Scientist: The target is a Myb-like domain-containing protein from Lactococcus, possibly just one domain of it: MASRTRRKTEAGMTYRNWDESEEKKLYELSTKGFSDSEISLMIDRSVSAIANRRYFLRERGDWDKIAEGGDEI

The starting binder is a nanobody, numbered sequentially rather than by an antibody scheme: QVQLVESGGGLVQAGGSLRLSCAASGILELLILIAWYRQDPGKQRALVARIFFTGRIQYDDSVKGRFTISRDNAKNTVHLQMNSLKPEDTAVYYCNAWLLLGLEDYWGQGTQVTVSS

Modelled complex:
């Protein structure tokens, strides 16, 4: 699936135009135990893009914020 | 929308077998993860077995070698073959499925499995 966002958004600064929807999917699929190769098939991003994005979010402290703002109801 | 209906539970003697089935119906998209959970009184649901859309399977260590999860994509049905049942396997078993669109999950109503010694 191609990206649905423009290069840059106010809410989420990414080098490769990750938007909040994609980051939420990445978080939810990761926590449900999908492999990066499986996530790659569902988000239409390379395995390396997925791994790098997760690492970046964790290093920036934003990974936990997705959990807080995206709590499963 | 998806409905999940479990069947195949019941009372069985220790050492016996049961086959649980989970039939999915409704407007269906790709089911990306289908799982069986169990719930003991007063506890949260615990994963027993799951099967991913790629065919990858995971089991809880306590059921490996005794339980087998399988998927019939033509019928949108998932099965849990439960062999060598023990009294400790007594629980309510739930089917759980995730859809790709919206990343929503659905649960069945549960089926009781009771294993007598």

Where do they meet?

Colleague: On the target's helical residues Lys25, Glu28, Leu29, Lys32, Glu38, Leu41 and Met42, and its loop residues Gly33 and Phe34. All three binder CDR loops contribute. Every structure and outcome here is computed, with scoring at the interface, and none is measured.

Scientist: How does the first trial, L33V+R50K, fare?

Colleague: It ranks worse than the starting design, our incumbent. In CDR1, Leu33 packs against the target's Phe34, while CDR2's Arg50 hydrogen-bonds to the backbone of target Lys32. Shorter replacements may not reach, but the variant's placement is too uncertain to tell.

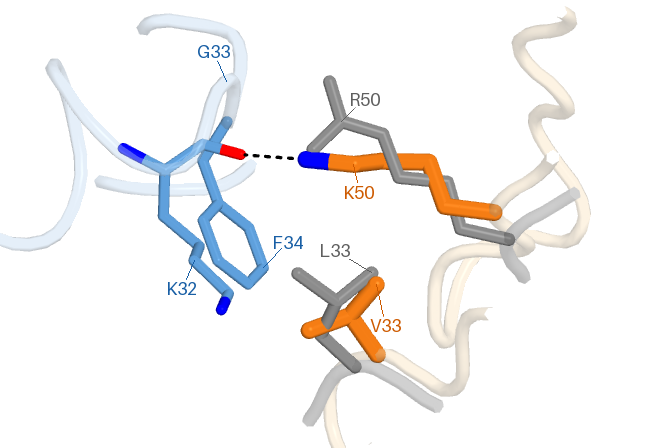
L33V+R50K near target Lys32, Gly33 and Phe34, with old side chains gray, new ones orange and target residues blue. In every panel, a dashed line is a polar contact in that particular model; only those that persist from model to model count as bonds in the text.

Scientist: What about L33I+T54S+R56Y+L100N?

Colleague: That scores far below the incumbent, with no reliable binding geometry. CDR2's Thr54 and Arg56 hold the target's Glu38 through a hydrogen bond and a salt bridge, and tyrosine lacks the charge for the latter. Asparagine also puts a polar group where CDR3's Leu100 meets target Met42. Any of the four swaps could contribute.

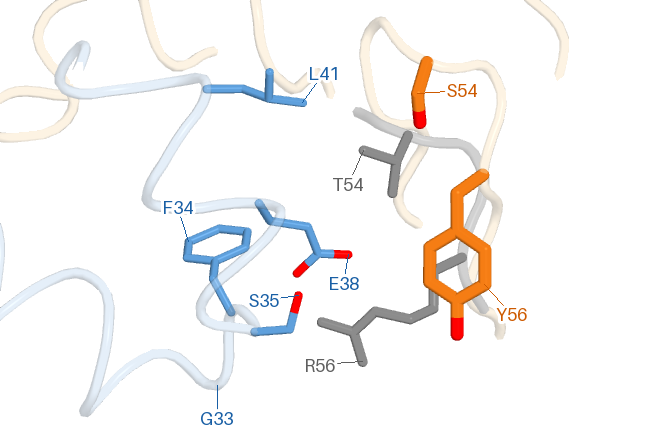
R56Y and T54S near target Gly33, Phe34 and Glu38.

Scientist: And I32L+D105G?

Colleague: It ranks about level. Leucine at CDR1 position 32 covers the target's Phe34 and Met42 just as isoleucine does. CDR3's Asp105 has no steady partner to lose.

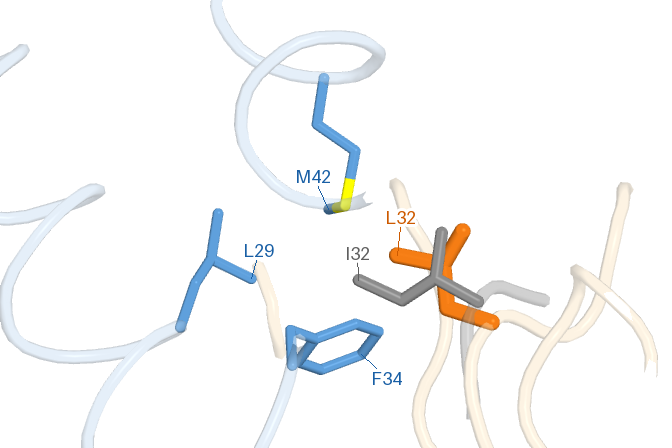
I32L near target Leu29, Phe34 and Met42.

Scientist: How does L33F+R56N+W98Y+L103V do?

Colleague: It is far inferior by the score, and the model cannot place it dependably. In the incumbent's CDR3, Trp98 lies against target Lys32, and Leu103 against target Lys25, Glu28 and Leu29. Both shrink while Leu33 grows and Arg56 loses its charge, so the cause stays open.

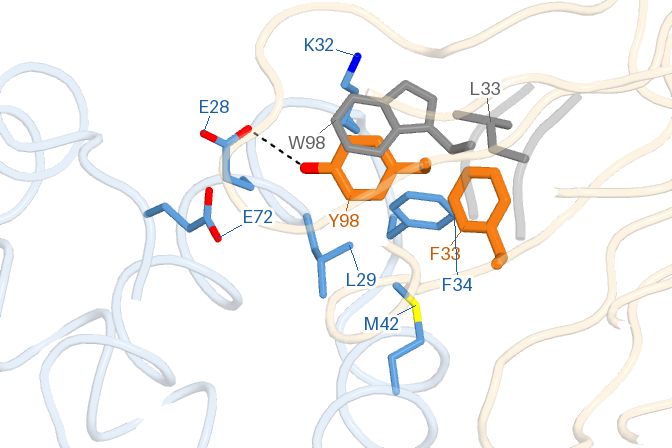
W98Y and L33F near target Leu29, Lys32 and Phe34.

Scientist: Suppose it is I32L+D105S?

Colleague: The score is essentially unchanged. The binder's Leu32 again keeps both hydrophobic contacts, and Ser105 finds no lasting partner. The starting design stays.

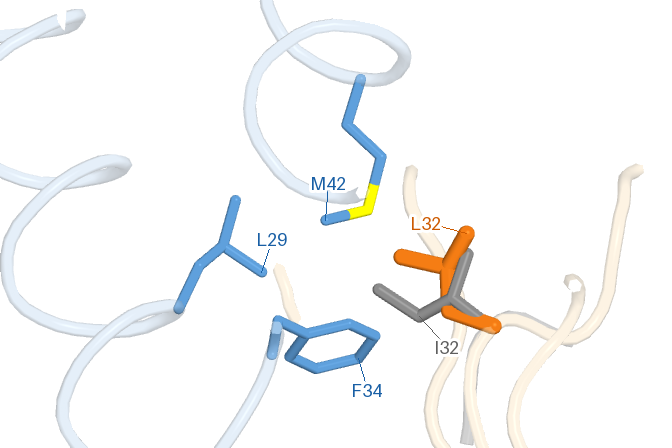
I32L beside target Leu29, Phe34 and Met42.

Scientist: What happens with L33A+F53V?

Colleague: It scores below the incumbent. CDR2's Phe53 spreads across the target's Phe34, Glu38, Leu41 and Met42. Trimming it along with Leu33 plausibly leaves that patch poorly covered, though no trustworthy pose confirms this.

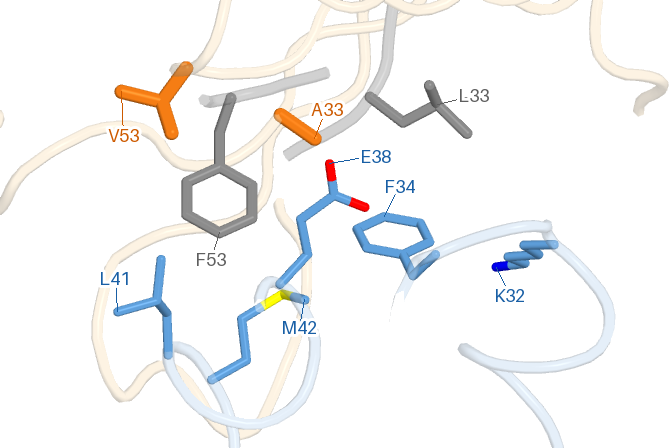
F53V and L33A near target Phe34, Glu38, Leu41 and Met42.

Scientist: And I32A+R50H+R56K+L103N?

Colleague: Far worse in rank, with an uncertain placement. Two hydrophobic binder contacts become small or polar, and both interface arginines go. Lysine keeps Arg56's charge, but may struggle to engage target Glu38 and the backbone of target Gly33 together, as arginine does.

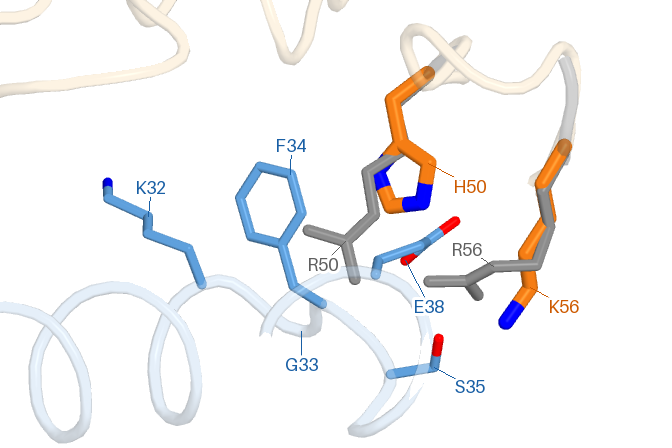
R56K and R50H near target Lys32, Gly33 and Glu38, with the variant laid onto the earlier design's pose.

Scientist: Where does R50N+F53W land?

Colleague: Far below the incumbent, without a settled pose. Asparagine may be too short for Arg50's backbone hydrogen bond, or tryptophan too bulky for Phe53's place. The pair cannot be separated.

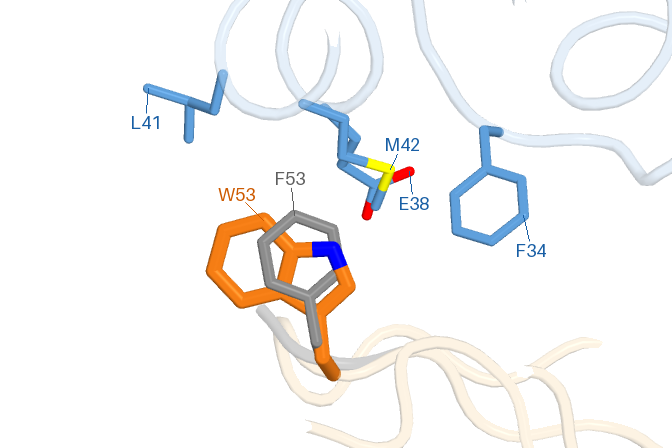
F53W near target Phe34, Glu38, Leu41 and Met42.

Scientist: What does L100F+L103G give?

Colleague: It ranks better and becomes the incumbent. Leu100 touches only the target's Met42, whereas Phe100 also reaches Lys25 and Leu29, both previously covered by the binder's Leu103. Gly103 merely grazes target Glu28. The binder's Trp98 now also meets that glutamate, and Asp105 gains a salt bridge to target Lys32. CDR3 seems to resettle around the larger ring, though the swaps share the credit.

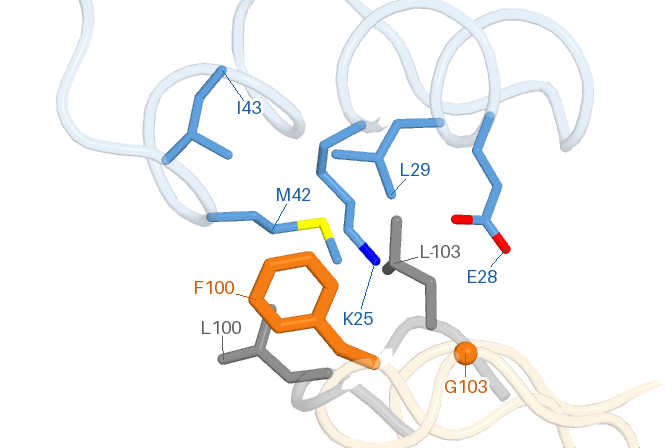
L100F+L103G near target Lys25, Glu28, Leu29 and Met42.

Scientist: On that design, how is R56H+D105W?

Colleague: By the score it is far inferior. These swaps remove the charged partners of the target's Glu38 and Lys32, since histidine is mostly neutral and tryptophan uncharged. That may be why no convincing complex emerges.

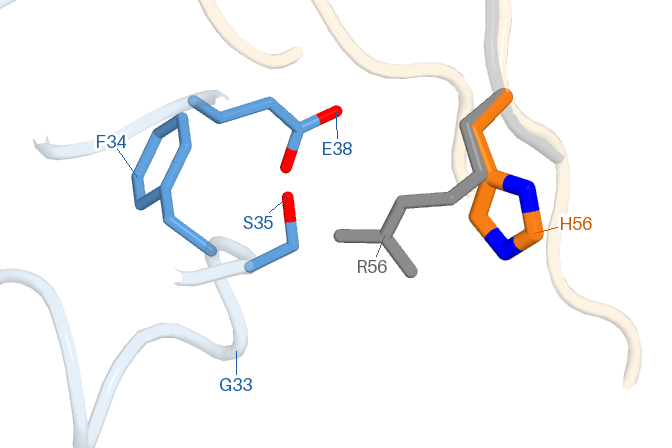
R56H near target Gly33, Phe34 and Glu38, with the variant laid onto the earlier design's pose.

Scientist: And F52L+F100A?

Colleague: It ranks far worse, and its position is unresolved. CDR2's Phe52 rests on the target's Gly33, Phe34 and Glu38. Losing that flat ring together with Phe100's probably strips packing from both sides of the site.

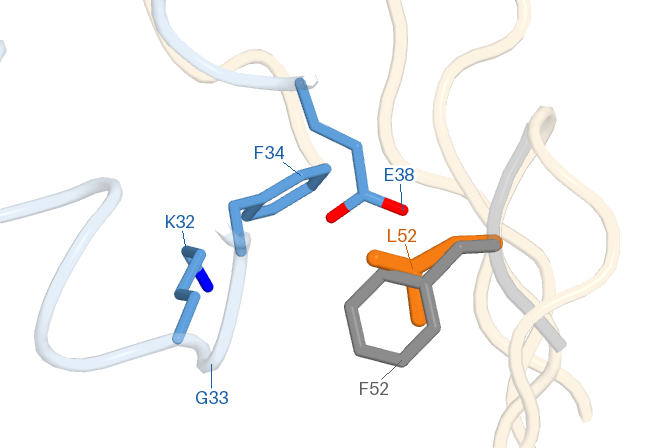
F52L near target Lys32, Gly33, Phe34 and Glu38.

Scientist: What about F52W+D105E?

Colleague: This scores below the incumbent. Trp52 keeps the same target neighbors and Glu105 keeps the salt bridge, but the binder's Arg50 loses its hydrogen bond to the Lys32 backbone. Perhaps the bigger ring nudges Arg50 aside, although the longer acid could also be responsible.

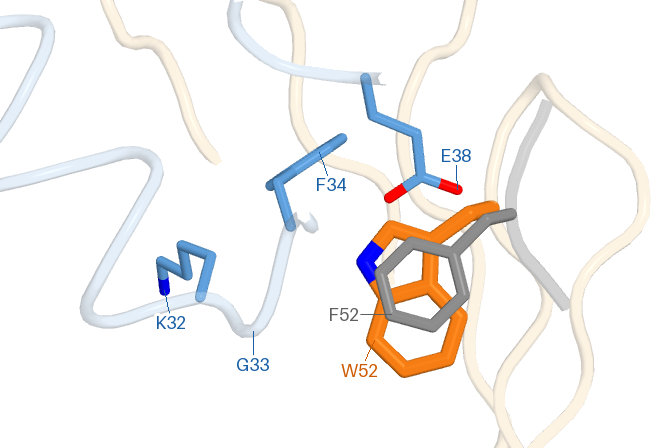
F52W near target Lys32, Gly33, Phe34 and Glu38.

Scientist: How does E29G+I32P compare?

Colleague: It is superior by the score, so both CDR1 swaps carry forward. Binder position 29 has no steady contact either way, and Pro32 keeps target Phe34 but lets go of Met42. In CDR3, Trp98 picks up Met42 and a hydrogen bond to target Glu28, and Leu101 meets target Lys25, while Phe100 loses its three contacts. These trades do not clearly explain the gain; glycine and proline may favor a more suitable loop shape.

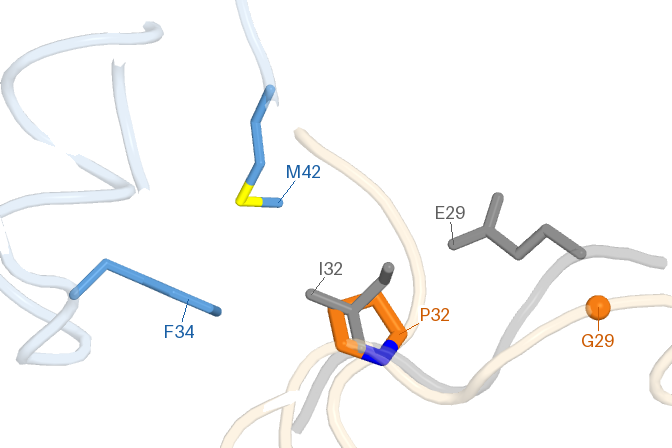
I32P and E29G with target Phe34 and Met42.

Scientist: Then P32L+L33Y+T54I+W98Q?

Colleague: That falls far below the incumbent and yields no credible pose. Isoleucine cannot make Thr54's hydrogen bond to target Glu38, and glutamine gives up Trp98's broad ring, which here spans target Glu28, Leu29, Lys32, Phe34 and Met42. The two CDR1 swaps, beside that same Phe34, may matter too.

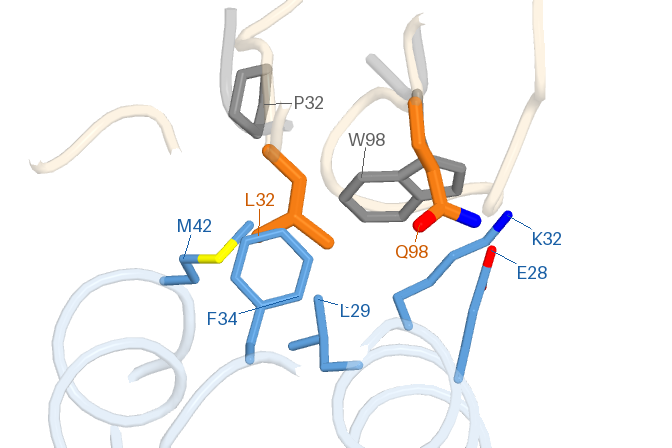
W98Q and P32L near target Leu29, Lys32, Phe34 and Met42, with the variant laid onto the earlier design's pose.

Scientist: And Q58E+G103L?

Colleague: Roughly a tie, so the incumbent stays. CDR2 position 58 makes no steady contact in either form. Leu103 reaches target Lys24, Phe100 regains target Lys25 and Leu29, and Pro32 meets target Met42. But Trp98 loses its hold on Glu28 and Met42, so gains and losses appear to cancel.

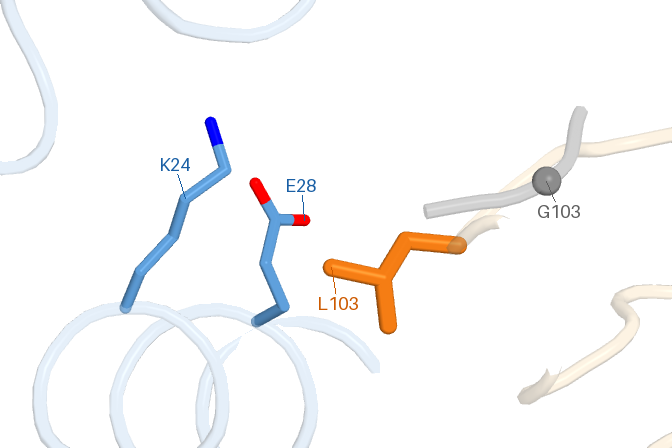
G103L near target Lys24 and Glu28.

Scientist: What comes of I34L+W98F+L101P+G103L?

Colleague: It scores above the incumbent and replaces it. Phe98 gives up target Glu28 and Met42 but keeps Leu29, Lys32 and Phe34. Pro101 only brushes target Lys25, where Leu101 covers Lys25, Glu28 and Leu29, and the binder's Gly102 loses a backbone hydrogen bond to Glu28. In exchange, Leu103 lies along target Lys24, Lys25 and Glu28, Phe100 recovers Lys25 and Leu29, and Pro32 recovers Met42. CDR1's Leu34, like Ile34, has no steady target contact. Since G103L also appears in the tie, any benefit from it probably depends on the accompanying swaps.

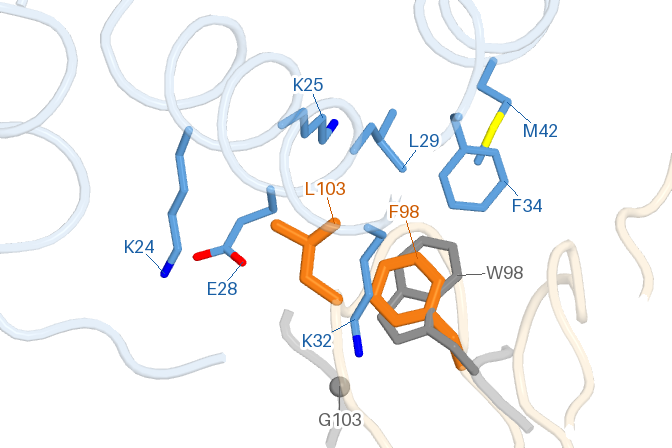
W98F and G103L near target Lys24, Lys25, Glu28, Leu29, Lys32 and Phe34.

Scientist: How about L33Y+F52L+F53Y+R56Y?

Colleague: It ranks far worse, with no dependable placement. Three swaps alter the binder's packing around target Phe34, and the fourth removes the salt bridge to target Glu38. None can be blamed alone.

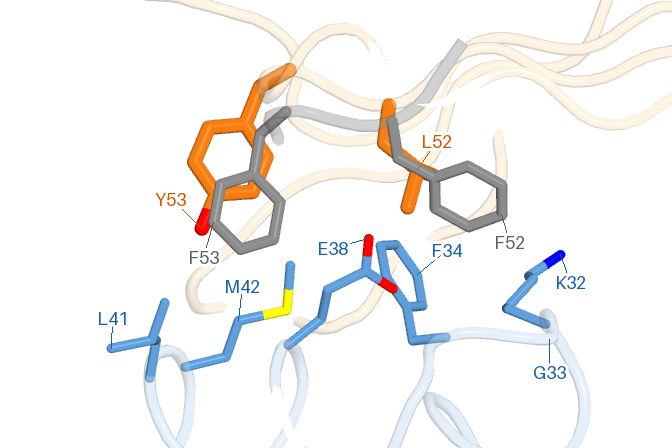
F52L and F53Y near target Gly33, Phe34, Glu38, Leu41 and Met42.

Scientist: Which design is best overall?

Colleague: The one carrying E29G+I32P+I34L+W98F+L100F+L101P, with Leu103 restored. It ranks far better than the start, and its predicted interface is confident: QVQLVESGGGLVQAGGSLRLSCAASGILGLLPLLAWYRQDPGKQRALVARIFFTGRIQYDDSVKGRFTISRDNAKNTVHLQMNSLKPEDTAVYYCNAFLFPGLEDYWGQGTQVTVSS

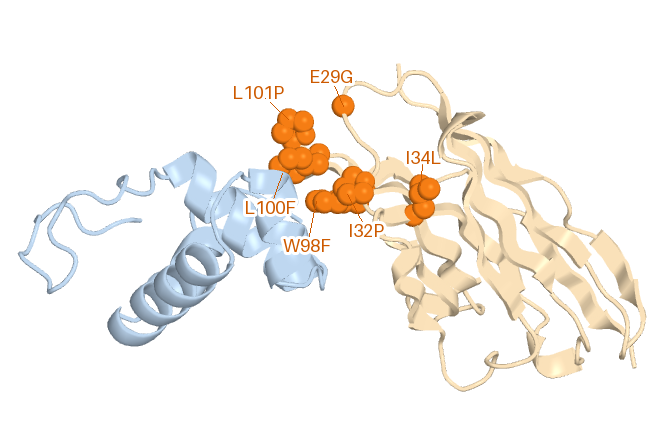
The whole final complex, with the target pale blue, the binder pale orange and side chains that differ from the start as orange spheres.

Scientist: So what does this target want from a binder?

Colleague: The predictions favor hydrophobic cover for the target's Phe34 and Met42, supplied by the binder's Pro32, Leu33, Phe52 and Phe53. They also favor the original CDR2 polar contacts: Thr54's hydroxyl and Arg56's charge at target Glu38, and Arg50 at the target's Lys32 backbone.

In CDR3 they favor aromatic rings, with Phe98 against target Leu29, Lys32 and Phe34, and Phe100 against target Lys25, Leu29, Met42 and Ile43. Leu103 suits the nonpolar stems of the target's lysines, and Asp105 pairs with target Lys32.

Avoid replacing the interface arginines, resizing the CDR2 phenylalanines or Leu33, or putting small or polar side chains at binder positions 98 and 100. Every such variant ranks worse, though always with other swaps present, so these cautions are firmer for the group than for any one position.